# A nanobody against a plasmid stabilization protein, one side chain at a time

An arginine juts from a helix of this plasmid stabilization protein from the Patescibacteria group, placing a positive charge beside a patch of leucine and phenylalanine side chains. The nanobody variants compared here had to accommodate both kinds of chemistry.

Target sequence: MKFSFEPELFRKIQEINKKNPKLSKKIQKQLRLFSIDPKYPSLKAHKLKGGLSERWSIYIEENMRMIYYLNVDEAVFFDIGTHDEVYRRK

Starting nanobody (VHH): EVQLVESGGGLVQAGGSLRLSCAASGFIFSTDAMGWYRQAPGKQRVVVASILNKLSIYYPDSVKGRFTISRDNAKNTVYLQMNSLKPEDTAVYYCAKLLIPGLEPDHWGQGTQVTVSS

Predicted complex (target, then binder):
């Protein structure tokens, strides 16, 4: 599965890599699995309810998710946060 | 077997330009990020550019505005256009395969020498 990042999330991932290398490694592990198979069980991928557009969630670690939308053949990740934080923003 | 083969290095005068190319094989090129790294004598290998797609490109401040990374997925090739070259840019330049631009690579090319004379 091809993926990309919106600019704000991309910048945040660079900061996470610098300040929280343990979380950065978990993000990279999950995104590597996603690139192979977005339905891989440990991703716990599911569609989010509500909002104006179709959005999907993957598991990073306890109470940490990454959110993407589909654009043609590409998943565009645009948010990271706790389950409550991500739902509150949209 | 991942293979990354750099070309386009050489000797150039300060203020000049070079274009590096990296031919990639042994993986699905379009799904991975690609990068250019450099290692000057006695220094650590550091990122100079990396790209996943047009929305996800990383440059450190030292090369912003001078270096441009691009990729051609049809040719399995990544490029580095280097303009306004300085003696400080003298290094071995490595092509690399990685998951997220600006982060740690998992495969390296053999390197190509770039020498910028004053």
């Amino acid at each position: 599965m091809k993926f990309s990042f919106e600019p704000e999330l991309f910048r945040k991932i660079q900061e996470i890599n610098k300040k929280n290398p343990k979380l950065s490694k978990k993000i990279q592990k999950q995104l590597r699995l996603f690139s192979i198979d977005p339905k891989y069980p440990s991703l716990k991928a599911h569609k989010l309810k509500g909002g104006l557009s179709e959005r999907w969630s993957i598991y990073i670690e306890e109470n940490m998710r990454m959110i993407y939308y589909l654009n043609v053949d590409e998943a565009v990740f645009f948010d990271i946060g706790t389950h409550d934080e991500v739902y509150r923003r949209k | 077997e991942v293979q990354l083969v750099e070309s386009g290095g050489g000797l150039v005068q300060a203020g000049g330009s070079l274009r590096l190319s990296c031919a990639a094989s042994g993986f699905i090129f379009s799904t991975d990020a690609m990068g250019w790294y450099r290692q000057a004598p006695g220094k650590q290998r550091v990122v100079v550019a990396s790209i996943l797609n047009k929305l996800s490109i990383y440059y450190p401040d030292s090369v912003k505005g001078r270096f441009t990374i691009s990729r051609d997925n049809a040719k399995n090739t990544v490029y580095l256009q280097m303009n306004s070259l300085k003696p400080e840019d003298t290094a071995v330049y490595y092509c690399a395969k990685l998951l997220i631009p600006g982060l740690e690579p998992d495969h390296w090319g053999q390197g190509t020498q770039v020498t910028v004379s004053s």

All structures and outcomes were computed, and none was confirmed by experiment. Residues are numbered sequentially along each chain, without an antibody numbering scheme. At each step, a script made one mutation in the parent, the best design up to that point.

In the starting model, the binder's CDR3 loop laid Leu99, Ile100, Pro101 and Leu103 against the target, while its Asp106 formed a salt bridge with that arginine, Arg32. From CDR2, Ser56 and Tyr58 rested on target Phe10.

## Leucines in CDR3 and CDR2

Step 1 changed binder Leu99 to Thr, and predicted affinity decreased sharply. The leucine had nestled among target Phe3, Gln28, Leu31 and Arg32, whereas the threonine variant could not be placed with confidence. This parent may have depended on the larger side chain's nonpolar surface.

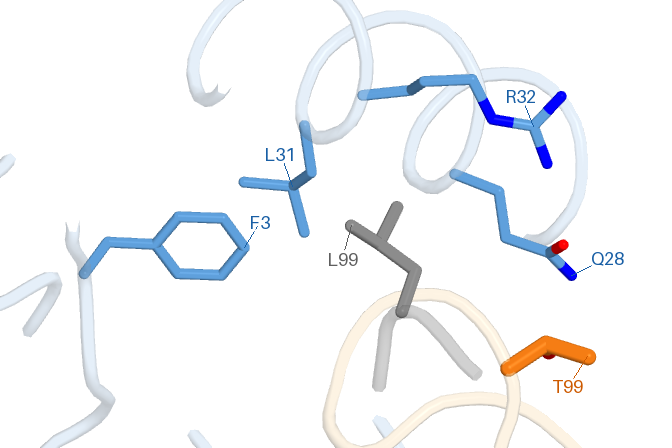
Binder Leu99 to Thr, with the old side chain in gray, the new one in orange, and target Phe3, Gln28, Leu31 and Arg32 in blue. Dashes in these pictures mark polar contacts in a single prediction; the text follows the consensus of the predictions, so the two can differ.

In step 2, binder Leu55 to Arg left predicted affinity about the same. The leucine had only grazed target Phe5, and the arginine formed a salt bridge with target Glu6. Binder Asn53 also gained a hydrogen bond to the backbone of target Phe3, and binder Ile100 reached target Ile13. Exposed polar contacts often do little more than repay the cost of displacing water, which may apply here. The mutation was not kept.

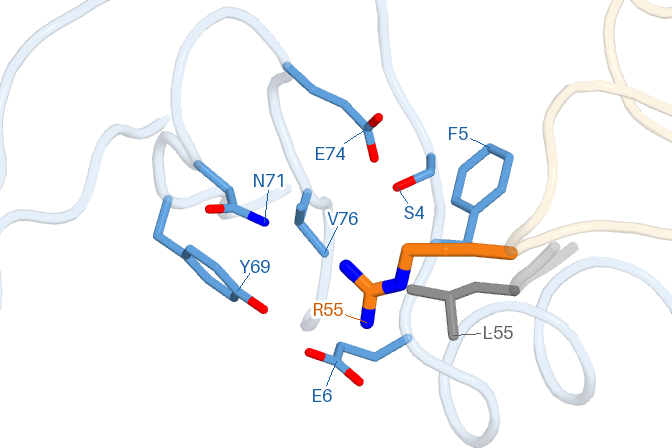
Binder Leu55 to Arg, near target Phe5, Glu6 and Glu74.

Step 3, binder Leu99 to Phe, made the modelled interaction far weaker. Leucine's fit against target Phe3 and the helix gave way to an uncertain placement. Phenylalanine is also hydrophobic, so its broad, rigid ring was plausibly the wrong shape.

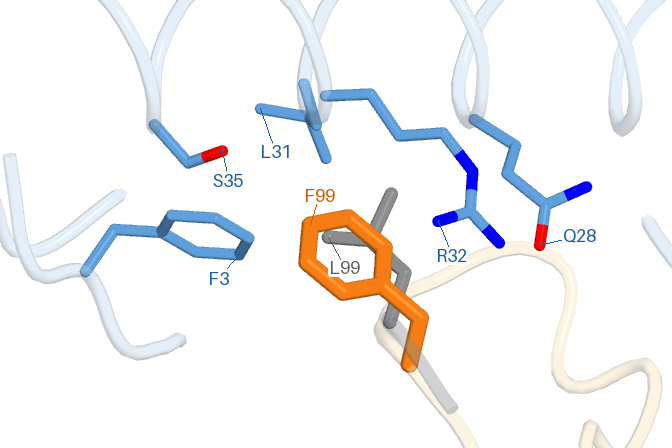
Binder Leu99 to Phe, among target Phe3, Gln28, Leu31 and Arg32.

With Leu103 to His in step 4, the nanobody was predicted to bind much worse. The leucine had lain against target Asn17 and Gln28, and no reliable complex emerged with histidine. Even polar residues offer carbon surfaces, which a leucine may cover better than a polar ring.

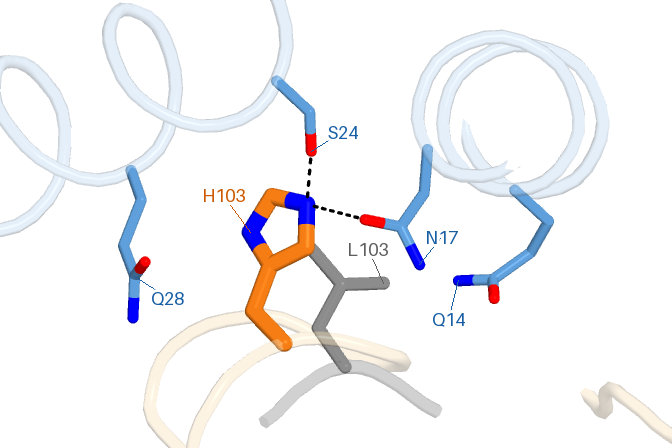
Binder Leu103 to His, with target Gln14, Asn17, Ser24 and Gln28.

## Where CDR3 meets the charged helix

Step 5 changed binder Asp106 to Glu, and predicted affinity increased. Both residues formed a salt bridge with target Arg32. Glutamate is one methylene longer, which may have let the charges meet with less strain. This variant became the parent.

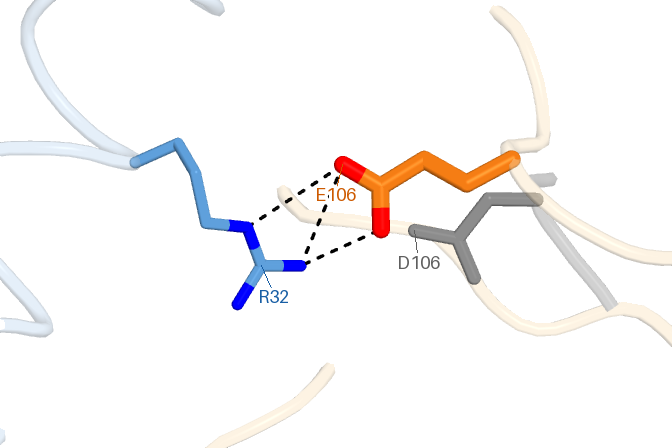
Binder Asp106 to Glu, beside target Arg32.

In step 6, binder Glu104 to Asp made the modelled interaction stronger. The glutamate had merely brushed target Gln28. Aspartate settled against that residue, with hydrogen bonding that involved backbone as well as side chain, and formed a salt bridge with target Lys25. Since the charge was unchanged, the shorter side chain probably positioned it better. Asp104 was carried forward.

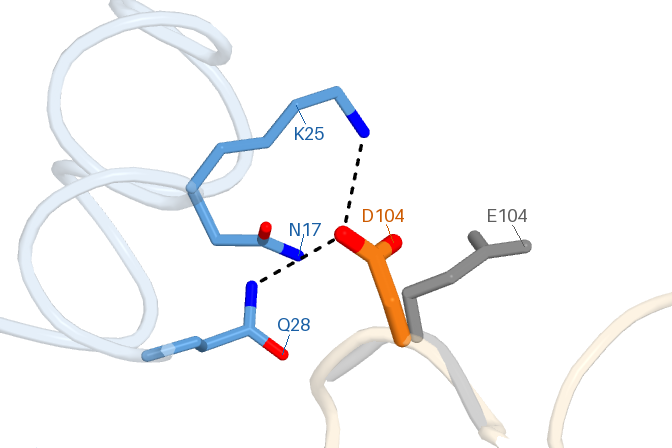
Binder Glu104 to Asp, with target Asn17, Lys25 and Gln28.

Step 7 repeated Leu99 to Thr, and this time the nanobody was predicted to bind better. Threonine gave up leucine's packing against target Phe3 and Gln28, stayed against Leu31 and Arg32, and added a hydrogen bond to Arg32. Binder Leu98 gained a backbone hydrogen bond to the same arginine.

The only differences from step 1 were binder Asp104 and Glu106. One or both may have steadied the loop enough for a small polar residue to pay off. Thr99 joined the parent.

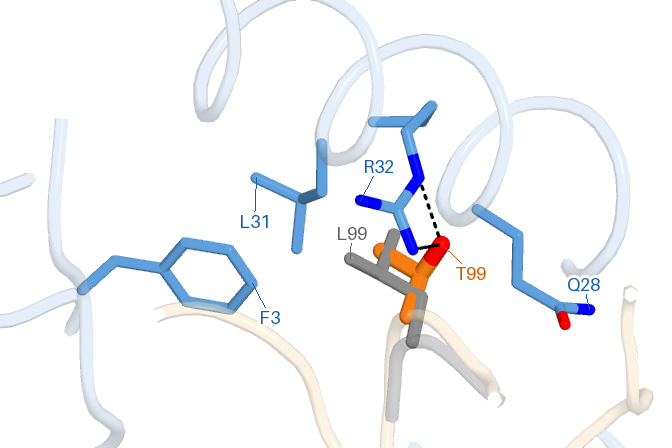
Binder Leu99 to Thr, with target Phe3, Gln28, Leu31 and Arg32.

## CDR2 and the surroundings of target Arg32

Step 8 returned to binder Leu55 to Arg, and predicted affinity decreased steeply. In this parent the leucine had no consistent contact, while arginine lay along target Ser4, Phe5 and Glu6 and formed a salt bridge with Glu74. The nanobody shifted, gaining hydrogen bonds from its Ser56 and Thr99. However, binder Thr31 left target Lys2, and binder Asp32 and Leu98 lost their bonds to target Arg32. A mutation that was neutral in step 2 now seemed to pull the binder out of a better arrangement.

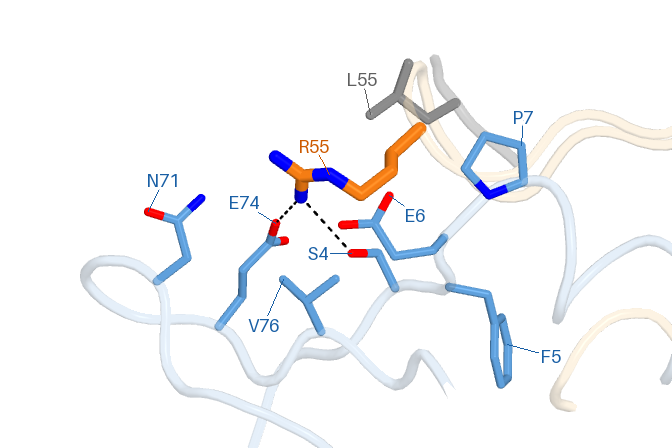
Binder Leu55 to Arg, alongside target Ser4, Phe5, Glu6 and Glu74.

Binder Leu98 to Phe, in step 9, made the modelled interaction much weaker. Leu98 had made a backbone hydrogen bond with target Arg32, and the variant had no dependable placement. That contact does not explain a side-chain preference, though the ring might have disturbed the loop's shape.

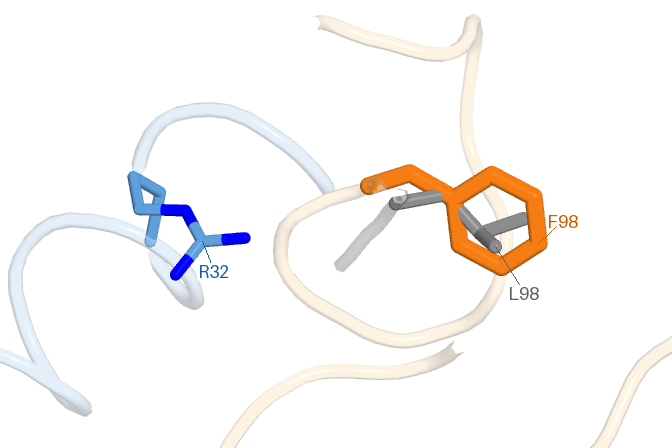
Binder Leu98 to Phe, overlaid on the parent's pose near target Arg32.

Step 10 changed binder Ser56 to Met, with little effect on predicted affinity. Methionine kept serine's contact with target Phe10 and extended to Phe5. Meanwhile, binder Leu52 lost its own packing on that Phe5, and binder Leu98 lost its bond to target Arg32. The gains and losses may have cancelled, and the parent kept serine.

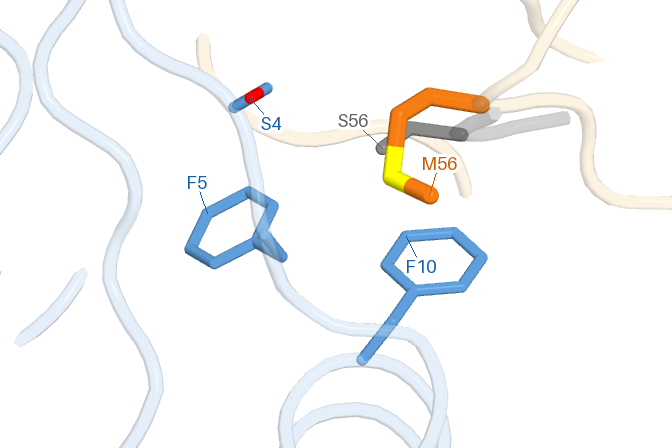
Binder Ser56 to Met, with target Ser4, Phe5 and Phe10.

After Asp32 to Glu in step 11, the nanobody was predicted to bind far worse. This CDR1 aspartate had formed a salt bridge with target Arg32, but glutamate found no lasting partner. The binder moved, gaining contacts along the target strand from Phe3 to Phe5 while losing those made by its Thr31 and Leu98. The extra length that helped at binder position 106 apparently did not fit here.

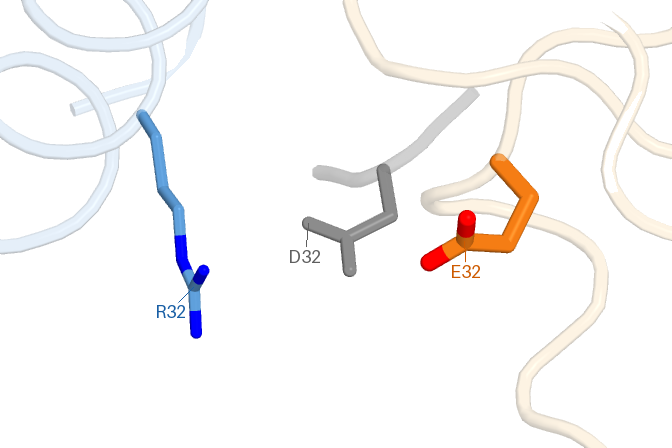
Binder Asp32 to Glu, beside target Arg32.

In step 12, binder Ile57 to Thr brought a large decrease in predicted affinity. Isoleucine had only skimmed target Phe10, yet the threonine variant could not be positioned reliably. So faint a contact does not account for the loss.

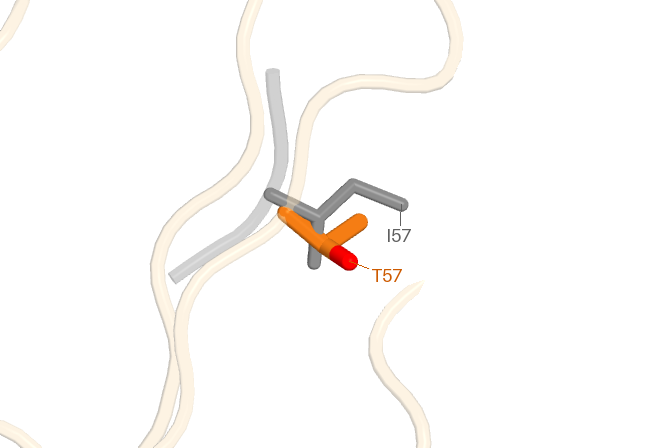
Binder Ile57 to Thr, overlaid on the parent's pose, with no target residue close enough to draw.

Step 13 changed binder Lys97 to Asp, and the modelled interaction got far weaker. Lysine had sat near the like charge of target Arg32, so an acid looked attractive on paper, but it yielded no convincing complex. Lys97 may have helped organize the binder's own acidic residues, which another negative charge could have pushed apart.

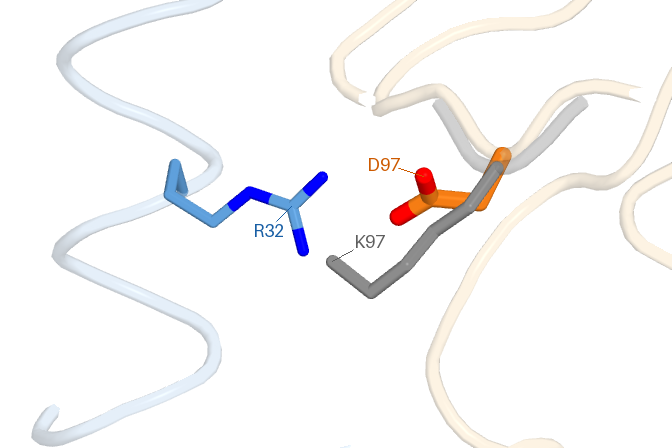
Binder Lys97 to Asp, near target Arg32.

With Ile57 to Trp in step 14, the nanobody was predicted to bind much worse. Where isoleucine had hardly met target Phe10, tryptophan leaned on target Pro7. The binder shifted and picked up contacts along the target strand, but its Thr31 left target Lys2 and its Asp32 lost the salt bridge to target Arg32. As in steps 8 and 11, new strand contacts seemed a poor exchange for those of CDR1.

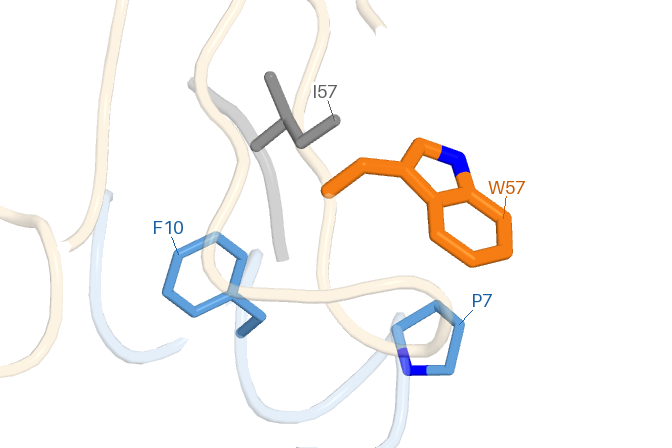
Binder Ile57 to Trp, with target Pro7 and Phe10.

## The middle of CDR3

Step 15 changed binder Ile100 to Pro, and predicted affinity decreased greatly. Isoleucine had fitted against target Phe5, Ile27, Gln28 and Leu31, spanning strand and helix. With proline, the arrangement of the complex became uncertain. Proline has less reach and restricts the backbone, and either property could have spoiled the fit.

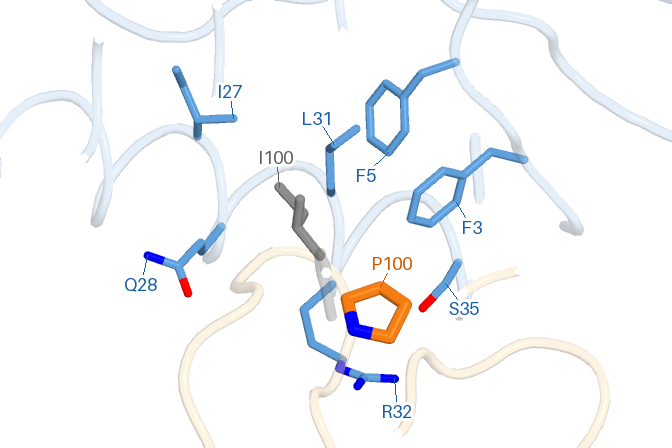
Binder Ile100 to Pro, overlaid on the parent's pose among target Phe5, Ile27, Gln28 and Leu31.

In step 16, binder Thr99 to Asp made the modelled interaction much weaker. Threonine had touched target Leu31 and hydrogen-bonded to Arg32, whereas aspartate gave no trustworthy pose. Despite the nearby arginine, holding a full charge against the target's leucine was probably too costly.

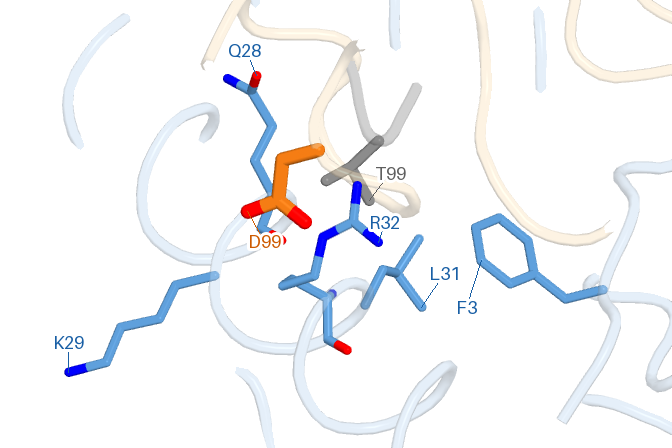
Binder Thr99 to Asp, overlaid on the parent's pose with target Phe3, Gln28, Leu31 and Arg32.

Binder Leu98 to Gly, in step 17, sharply decreased predicted affinity. Glycine could in principle preserve the backbone hydrogen bond with target Arg32, but the variant found no well-defined placement. Together with step 9, this suggested that leucine supported the loop in a way that neither a ring nor a bare backbone could.

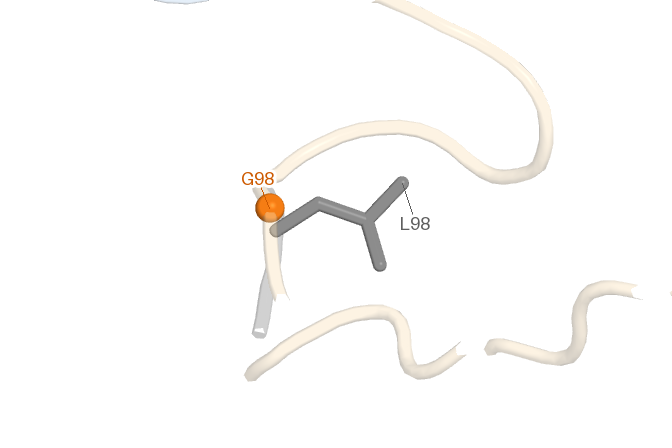
Binder Leu98 to Gly, with no target residue near enough to show.

## The CDR2 and CDR1 flanks

Step 18 changed Ser56 to Arg, and the nanobody was predicted to bind far worse. Serine had rested on target Phe10, while the arginine variant could not be confidently seated. Because methionine had been tolerated, the bulky charged tip near an aromatic patch was a likelier problem than length alone.

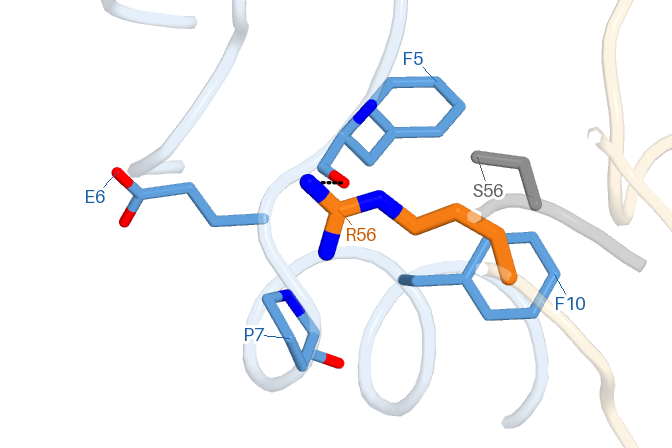
Binder Ser56 to Arg, with target Phe5, Glu6, Pro7 and Phe10.

In step 19, binder Thr31 to Asn increased predicted affinity. Threonine had packed against target Lys2, which asparagine scarcely reached, and the backbone hydrogen bond between binder Leu98 and target Arg32 disappeared. These contacts do not explain the gain. Asn31 was kept.

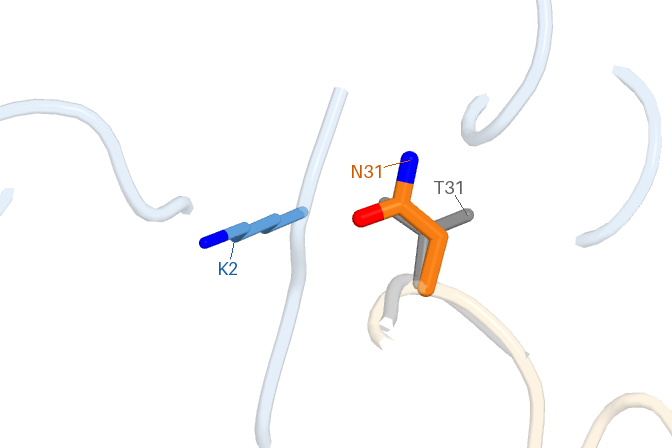
Binder Thr31 to Asn, beside target Lys2.

## The whole interface

The best design of the series came from step 19 and combined Thr31 to Asn, Leu99 to Thr, Glu104 to Asp and Asp106 to Glu. It was predicted to bind far better than the start, with a confidently modelled interface.

Its sequence: EVQLVESGGGLVQAGGSLRLSCAASGFIFSNDAMGWYRQAPGKQRVVVASILNKLSIYYPDSVKGRFTISRDNAKNTVYLQMNSLKPEDTAVYYCAKLTIPGLDPEHWGQGTQVTVSS

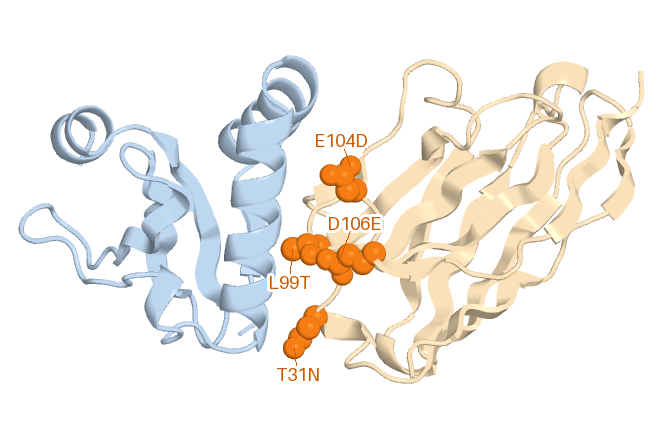
The final complex, with the target in pale blue, the binder in pale orange and the side chains that differ from the start as orange spheres.

## What this target wants from a binder

The predictions favored a hydrophobic CDR3 center. Binder Ile100 lay against target Phe5, Gln28 and Leu31, binder Pro101 against target Phe10, and binder Leu103 against target Ile13, Asn17 and Gln28. CDR2 added Leu52 on target Phe3 and Phe5, and an uncharged residue at position 56 on target Phe10.

Around that center, they favored acids of particular lengths. Target Arg32 paired with an aspartate at binder position 32 and a glutamate at 106, while target Lys25 paired with an aspartate at 104. With those in place, threonine suited binder position 99, offering both packing and a hydrogen bond. Asparagine was preferred at binder position 31 for reasons that remained unclear.

The predictions argued against giving the binder phenylalanine or aspartate at 99, proline at 100, histidine at 103 or arginine at 56, and against gaining strand contacts at the expense of the CDR1 salt bridge. They also favored keeping binder Ile57, Lys97 and Leu98. These residues looked dispensable or even unfavorable from their side-chain contacts with the target, yet every replacement tried made the modelled interaction much weaker.